Fitting a Helical Minibinder to a Nematode Skp1-Related Protein

A binder for this site has to cover a long stretch of aromatic and aliphatic side chains while also accommodating the charged residues and loops around it. Burying nonpolar surface is generally rewarding, but stripping water from a charge is costly unless a partner takes its place. The target is a Skp1-related protein from Acrobeloides nanus, and the binder is a 73-residue protein with four helices.

Target sequence: MAAENINVASSSTELNDQDVVITTNDNRNFTVKILVARVSKTINNMIQDLGDGLDLSSGIPLPNVDGPIFEKVLEWCEEHKNAPEIKVEQDPHTRERKWFTMTEWEEEYFRKYLSNLWDLAMAANYLEIPSLYYYTCQKLAERIKGRTPEQIREMFGIEDDLTEEEKAEIRRTNVWCTY

Starting binder sequence: NKNQTEVLIELLSQAYDFGDKEAVDKLNILLSQASYKGENSEIFIQILNQLPNEKDPRKREKLIEQLKEFVNQ

Structure prediction before any mutation:
Amino acid sequence: MAAENINVASSSTELNDQDVVITTNDNRNFTVKILVARVSKTINNMIQDLGDGLDLSSGIPLPNVDGPIFEKVLEWCEEHKNAPEIKVEQDPHTRERKWFTMTEWEEEYFRKYLSNLWDLAMAANYLEIPSLYYYTCQKLAERIKGRTPEQIREMFGIEDDLTEEEKAEIRRTNVWCTY
Amino acid sequence: NKNQTEVLIELLSQAYDFGDKEAVDKLNILLSQASYKGENSEIFIQILNQLPNEKDPRKREKLIEQLKEFVNQ
């Protein structure tokens, strides 16, 4: 009775207080409270798929995220572990999207990781962290102001594997484009 | 890179939602370049080219979702 009640009553709370080991693609191991890790829907689904017979010490692999970026993602997840799920709101008639209003902590976070915004957006997309993803994309929209497509591609490290002839063809199919 | 293209599509969606025409133009070029050599690139580019002329917000949102689905195949 007492042991069964403790197991049932504590199963979700006890699980959240447990650690999980996460292994990034540069073979770094991170020991993280499940309460923090579950801010990532991708990681949360992996944890839930393991079920009640969890071997949380075996390391959940993240093949597309390196350690330095994951450190920054975890800092976000730690701050937001108890935050409600973000909602992208639009006026149903005008479809005007509301700008996200950031806290002082969030503004400082993006200030200190300004050079990492693109990599953070990609990691948040991969890890399915909607708050980090949408907020980082909002900051990225500010970063591209006044820049040409070529400057943006350089800033984001997007490979330029097209010839000038191919680029010219693309510009012709975008008849509204002045670039 | 599929992940890069998904982030660019979200930036494009935001640019339309906030009426940032300069960002729309830049992101269309970047997305056209990213998809140019990809499988079924003509369909992706056709959807991109429909967006500027689509005045119905619901149809525009559907076109954005089609871009996202195309990349996630």
């Amino acid at each position: 009775m007492a042991a069964e009640n403790i197991n049932v009553a504590s199963s979700s709370t006890e699980l959240n207080d447990q650690d999980v080991v996460i292994t990034t693609n540069d073979n770094r191991n991170f020991t993280v409270k499940i309460l923090v890790a579950r801010v990532s829907k991708t990681i949360n689904n992996m944890i839930q798929d393991l079920g009640d017979g969890l071997d949380l010490s075996s390391g959940i692999p993240l093949p597309n995220v390196d350690g330095p970026i994951f450190e920054k993602v975890l800092e976000w997840c730690e701050e937001h572990k108890n935050a409600p799920e973000i909602k992208v709101e639009q006026d149903p008639h005008t479809r005007e999207r509301k700008w996200f209003t950031m806290t002082e902590w969030e503004e400082e976070y993006f200030r200190k990781y300004l050079s990492n915004l693109w990599d953070l957006a990609m990691a948040a997309n991969y890890l399915e962290i909607p708050s980090l993803y949408y907020y980082t994309c909002q900051k990225l929209a500010e970063r591209i102001k006044g820049r040409t497509p070529e400057q943006i591609r350089e800033m984001f490290g997007i490979e330029d594997d097209l010839t000038e002839e191919e680029k010219a063809e693309i510009r012709r199919t975008n008849v509204w484009c002045t670039y | 890179n599929k992940n890069q293209t998904e982030v660019l599509i979200e930036l494009l969606s935001q640019a339309y939602d906030f009426g940032d025409k300069e960002a729309v133009d830049k992101l269309n070029i970047l997305l056209s370049q990213a998809s140019y050599k990809g499988e079924n690139s003509e369909i992706f580019i056709q959807i991109l080219n429909q967006l500027p002329n689509e005045k119905d917000p619901r149809k525009r949102e559907k076109l954005i979702e089609q871009l996202k689905e195309f990349v996630n195949q």

All structures and binding effects described here come from computation, and none is an experimental finding.

At the start, the binder's first helix lies along target Trp118, Met122, Tyr133 and Cys137 and reaches the loop carrying Arg97. Its second helix runs past target Ile144, Pro149 and Leu162, its third touches Trp176, and its fourth approaches Arg95. Each round makes a pair of swaps in the reference, the best design so far, and is judged against it. Swaps always refer to the binder, and residues numbered 90 or above belong to the target.

Round 1 tries D25Y/Y36F. Binder Asp25 rests against target Trp176, and Tyr36 against Leu162, Glu166 and Ile170. The pair is predicted to be harmless but brings no gain, so the starting design remains the reference. Tyr25 touches Cys177 instead, while Phe36 keeps the tyrosine's neighbors, suggesting that the ring does the packing and the hydroxyl is dispensable.

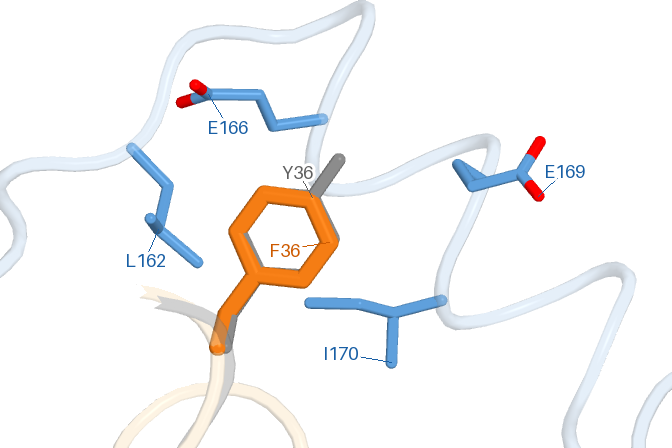
Y36F near target Leu162, Glu166, Glu169 and Ile170, with the old side chain gray, the new one orange and target residues blue. Here and below, any dashes link polar atoms that lie close in one sampled model; a bond that most other predictions lack is treated as absent in the text.

In round 2, E10F/Y36F pairs the same ring swap with replacement of binder Glu10, which forms a salt bridge with target Arg97 and packs against Tyr133, Tyr134 and Cys137. Predicted affinity holds about level, and neither swap is kept. The binder shifts on the target: Phe10 settles among Trp118, Ala121, Met122, Tyr133, Cys137 and Leu140, and Phe36 adds Glu169. New nonpolar burial may simply offset the loss of the salt bridge and of binder Asn3's hydrogen bonds.

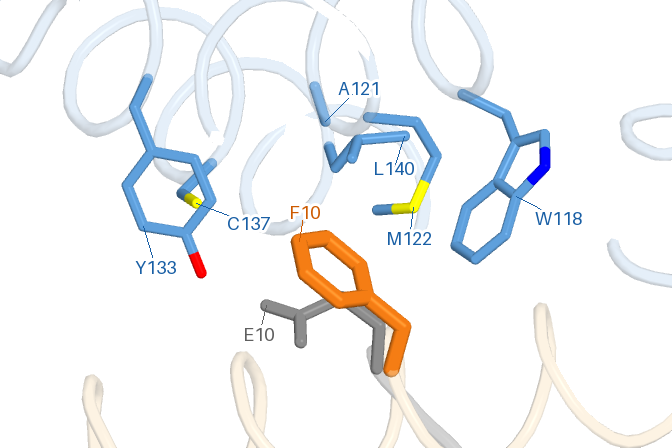
E10F, with the old binder laid onto the new pose, among target Trp118, Ala121, Met122, Tyr133, Cys137 and Leu140.

Round 3 makes L48A/R58L. Binder Leu48 has no consistent contact with the target, and Arg58 only grazes target Arg95. Together the swaps are predicted to impair binding and are dropped. Leu58 packs against Arg95 and Ala48 stays clear of the target, so the contacts do not explain the decline. Shortening Leu48 could loosen the binder's own packing, but that swap is never tested separately.

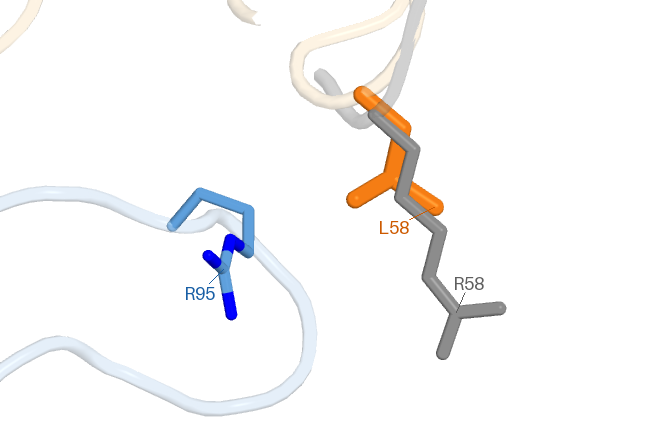
R58L beside target Arg95.

Round 4 introduces Q4I/N28V, where binder Gln4 lies against target Trp118 and Asn28 against Trp176. The result is computed to be unfavorable, and the reference stands. Ile4 reaches Met122 and Ile158 as well as Trp118, and Val28 stays on Trp176, but binder Lys26 loses its hydrogen bond to the Ile144 backbone. Both new residues branch at the beta carbon, which can strain a helix, although the cause here is uncertain.

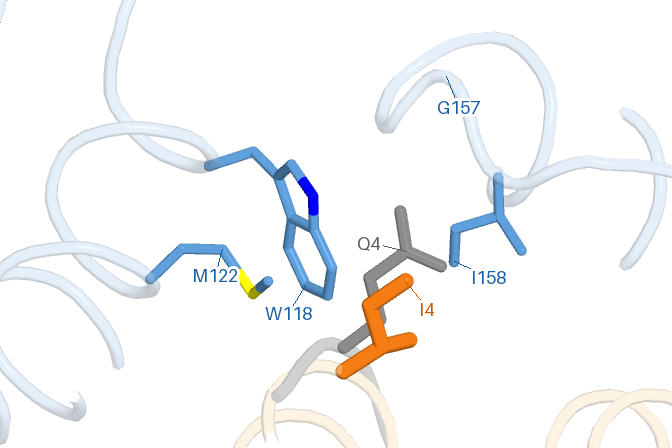
Q4I with target Trp118, Met122, Gly157 and Ile158.

Q14S/F18D follows in round 5. Binder Gln14 touches target Arg97 and Cys137, and Phe18 lies along Arg97, Lys98 and Trp99. The swaps are predicted to be tolerated, without benefit, and are not retained. Ser14 makes only glancing contact, while Asp18 packs against Trp99 and hydrogen-bonds to it. Either that bond compensates for lost packing, or the original side chains contribute little in this design.

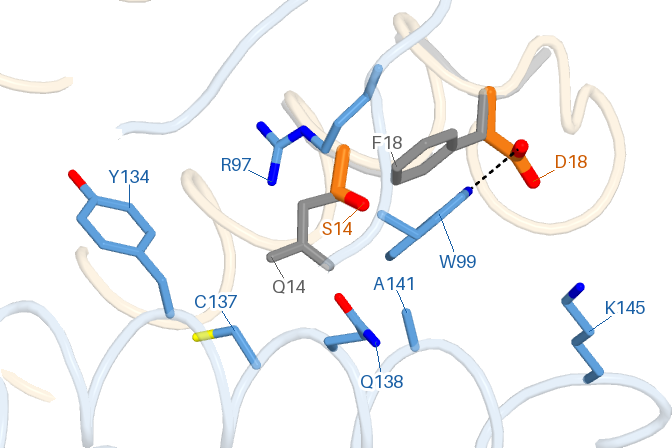
Q14S/F18D near target Arg97, Trp99, Cys137 and Ala141.

Round 6 tests D17A/Q33E. Binder Asp17 packs against target Arg97 and forms a salt bridge with it, while Gln33 lies on Leu162 and Ile170. This combination is predicted to improve binding and becomes the reference. Glu33, nearly the same shape as glutamine, preserves the packing and adds a salt bridge to Arg153. Ala17 still touches Arg97, and nearby binder Arg60 now pairs with target Glu96. Better placement of charge is a plausible reason, though the credit cannot be divided between the swaps.

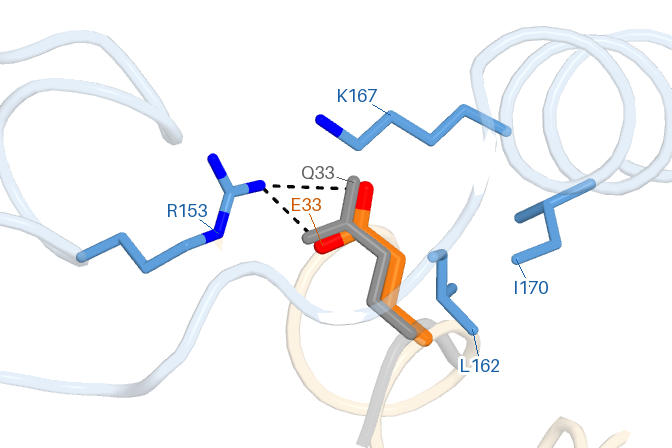
Q33E among target Arg153, Leu162, Lys167 and Ile170.

Round 7 brings Q14W/K26H. In the current reference, binder Gln14 packs only against target Cys137. Lys26 hydrogen-bonds to the Arg147 backbone and lies against Arg147, Pro149 and Ile152. Predicted affinity rises, and both swaps join D17A/Q33E in the new reference. Trp14 spreads across Arg97, Trp99, Phe100, Tyr134, Cys137, Gln138 and Ala141 and hydrogen-bonds to the Tyr134 backbone. Binder Phe18 gains contact with Gln138, Ala141 and Glu142. His26 retains the backbone bond and sits against Thr148 and Pro149. The indole, a broad nonpolar face with a hydrogen-bond donor, seems to fill space that glutamine leaves empty, but histidine may also contribute.

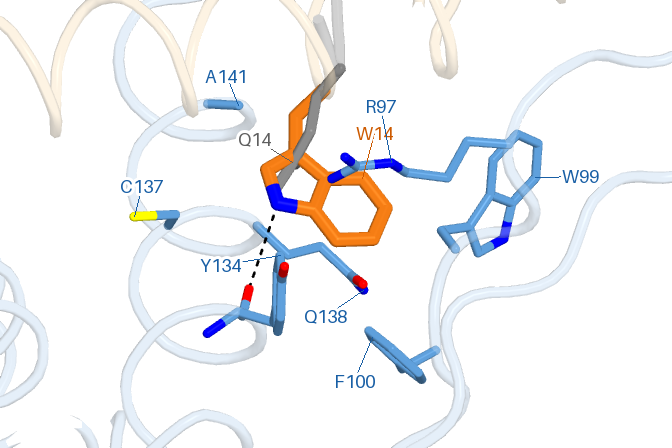
Q14W amid target Arg97, Trp99, Phe100, Tyr134, Cys137, Gln138 and Ala141.

In round 8 the swaps are G19H/P52R. Binder Gly19, in a loop, has no regular target partner, and Pro52 touches target Trp176. Computed binding is essentially unchanged, and so is the reference. His19 reaches Glu96 and Arg52 stays on Trp176, while Trp14 trades its contacts with Tyr134 for one with Lys98. These small gains and losses may cancel.

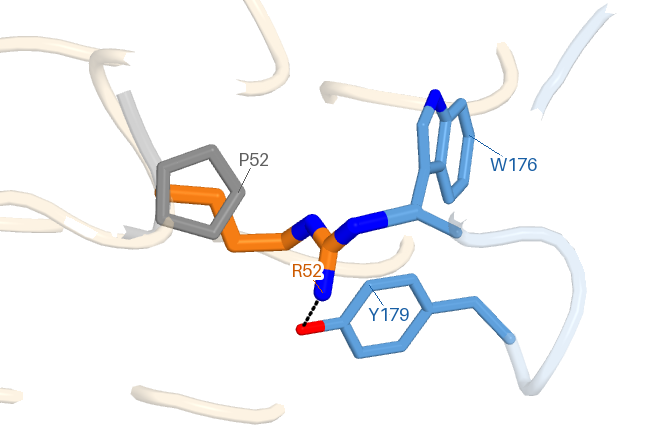
P52R beside target Trp176 and Tyr179.

Round 9 applies A17E/I29V. Binder Ala17 touches target Arg97, and Ile29 packs against Pro149, Cys177 and Tyr179. The pair is predicted to be severely damaging and is discarded. Glu17 hydrogen-bonds to the Arg97 backbone but brings its negative charge close to Glu96. The shorter Val29 keeps only Pro149. Charge repulsion and lost packing are both candidate causes. Trp14 also lets go of Tyr134, but it does so in round 8 without a predicted penalty.

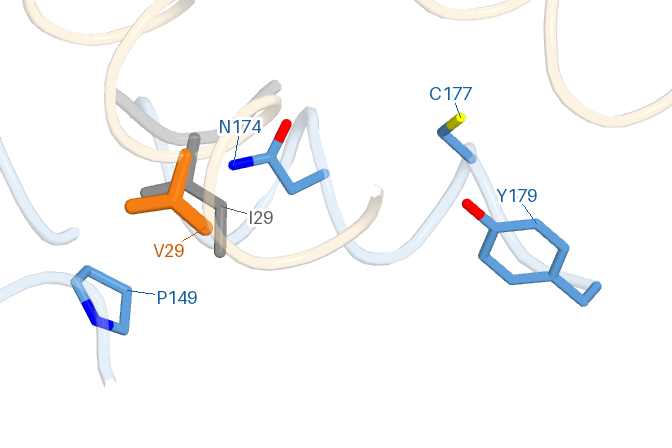
I29V with target Pro149, Asn174, Cys177 and Tyr179.

Round 10 examines P52M/R58E. Binder Pro52 lies on target Trp176, and Arg58 sits near the similarly charged Arg95. The effect on binding is computed to be neutral, so neither swap is adopted. Met52 has no lasting target contact, and Glu58 merely brushes Gln90 and Arg95. Both positions appear peripheral, and water probably screens much of the repulsion between the arginines.

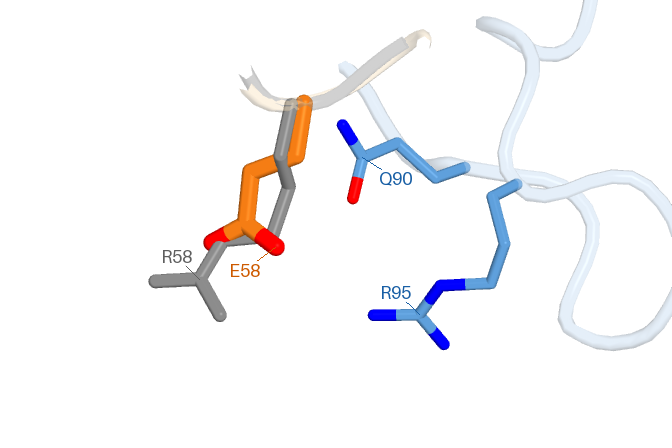
R58E near target Gln90 and Arg95.

For round 11, the swaps are E6Q/N28I. Binder Glu6 hydrogen-bonds to target Asn125 and, through its backbone, to Tyr133, while Asn28 touches Trp176. Predicted affinity stays about where it is, and the reference is retained. Gln6 reproduces both bonds, suggesting that they need no negative charge. Ile28 remains on Trp176. Its acceptance argues against beta branching at position 28 as the whole explanation for round 4.

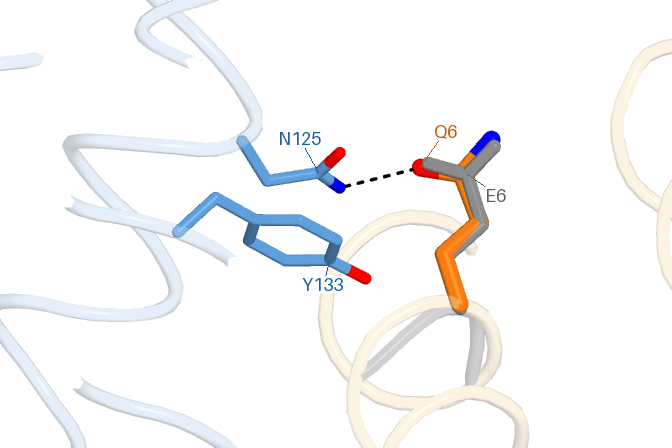
E6Q beside target Asn125 and Tyr133.

Round 12 combines Q4E/I29V. Binder Gln4 now packs against target Trp118 and Met122, and Ile29 against Pro149, Cys177 and Tyr179. The pair is predicted to be tolerated, though it does not displace the reference. Glu4 keeps the glutamine's contacts, and Val29 again holds only Pro149. Since the same lost packing carries no evident cost here, A17E becomes the likelier source of the large predicted drop in round 9.

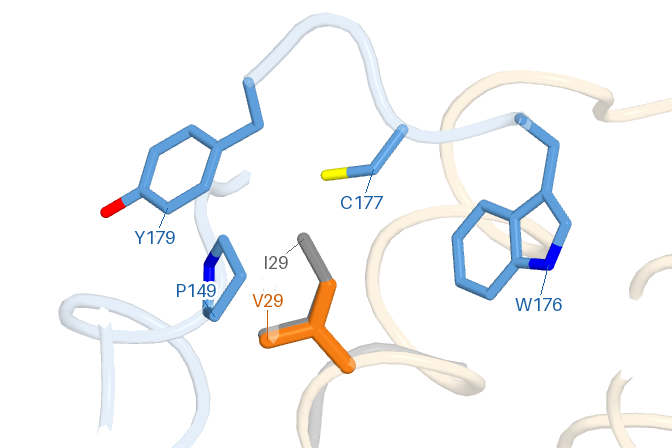
I29V near target Pro149, Trp176, Cys177 and Tyr179.

Round 13 turns to E6R/E10D. Binder Glu6 bonds to target Asn125 and Tyr133, while Glu10 pairs with Arg97 and lies along Tyr133, Tyr134 and Cys137. These swaps are predicted to be harmful and are set aside. Arg6 loses its hydrogen bonds and only skims those partners. Asp10, a methylene shorter than glutamate, bonds to and packs against Tyr133 but no longer reaches Arg97, Tyr134 or Cys137. Either loss could matter, and unlike Phe10 in round 2, aspartate offers no new nonpolar burial in exchange.

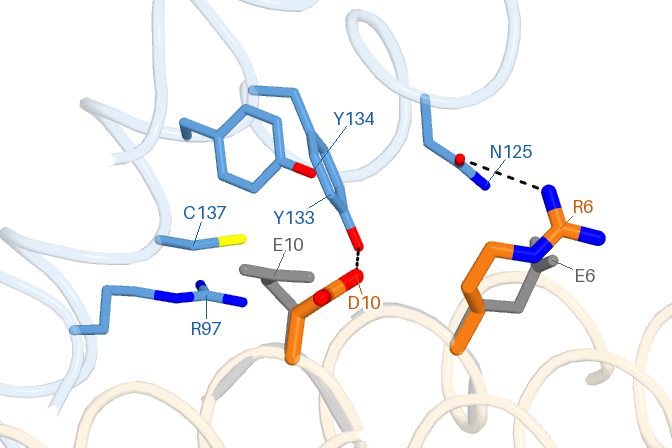
E6R/E10D with target Arg97, Asn125, Tyr133, Tyr134 and Cys137.

Round 14 pairs Q4E/P52R, replacing binder Gln4 on target Trp118 and Met122 and Pro52 on Trp176. Predicted binding shows no clear change, and the reference stays. Both new residues keep the old partners, probably because their methylene groups can lie on these surfaces while the charged tips remain in water.

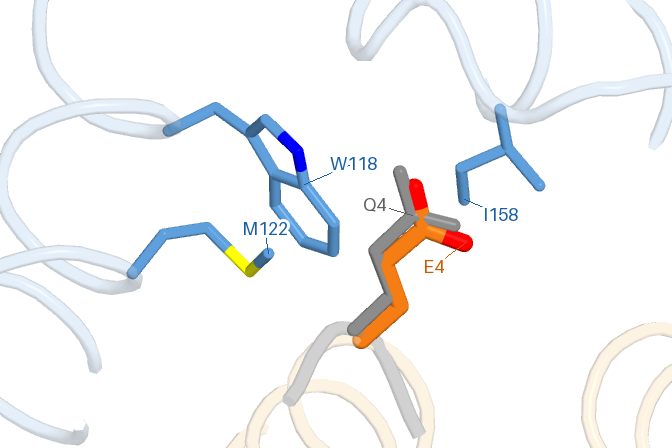
Q4E beside target Trp118, Met122 and Ile158.

Round 15 makes L11I/R58D. Binder Leu11 packs against target Cys137, Leu140, Ala141 and Phe156, and Arg58 lies near Arg95. The swaps are predicted to be harmless but no better, and are not kept. Ile11 fills the same nonpolar patch and adds Trp118, while Asp58 forms a salt bridge with Arg95. An exposed ion pair at this edge appears to be worth little. Because position 58 accepts both acids, suspicion for round 3 leans toward L48A, though leucine at 58 is not cleared.

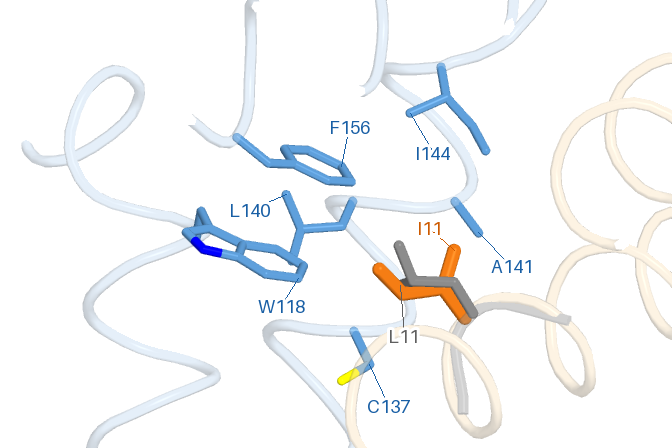
L11I among target Trp118, Cys137, Leu140, Ala141, Ile144 and Phe156.

The best design is the one from round 7, carrying Q14W/D17A/K26H/Q33E. It is predicted to bind better than the starting design, and its interface is modelled with confidence.

Final binder sequence: NKNQTEVLIELLSWAYAFGDKEAVDHLNILLSEASYKGENSEIFIQILNQLPNEKDPRKREKLIEQLKEFVNQ

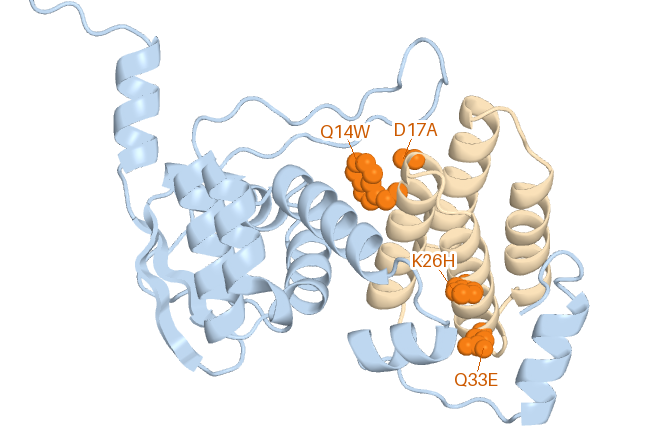
The whole final complex, with the target pale blue, the binder pale orange and side chains that differ from the start shown as orange spheres.

The predictions favor a binder whose first two helices carry the interface. On the first, aliphatic residues at 7, 8 and 11 cover the target surface formed by Trp118, Met122, Leu140 and Phe156, and tryptophan at 14 lies between Trp99, Phe100 and Cys137. Position 6 suits glutamate or glutamine that can bond to Asn125, position 10 a glutamate long enough to reach Arg97, and position 17 a small neutral residue. On the second helix, the favored design has histidine at 26 against the Arg147 backbone, aliphatic residues at 29 and 30 on Pro149, glutamate at 33 facing Arg153, and an aromatic ring at 36 over Leu162 and Ile170. Of these, positions 7, 8 and 30 are never varied and are judged on contacts alone.

Binder positions 52 and 58 accept several side chains with no predicted gain. The predictions argue most strongly against glutamate at 17, close to target Glu96. They also disfavor E6R/E10D, which gives up polar contacts without replacing the lost packing, and the less well explained pairs L48A/R58L and Q4I/N28V. Because every swap is made alongside another, preferences at single positions remain inferences.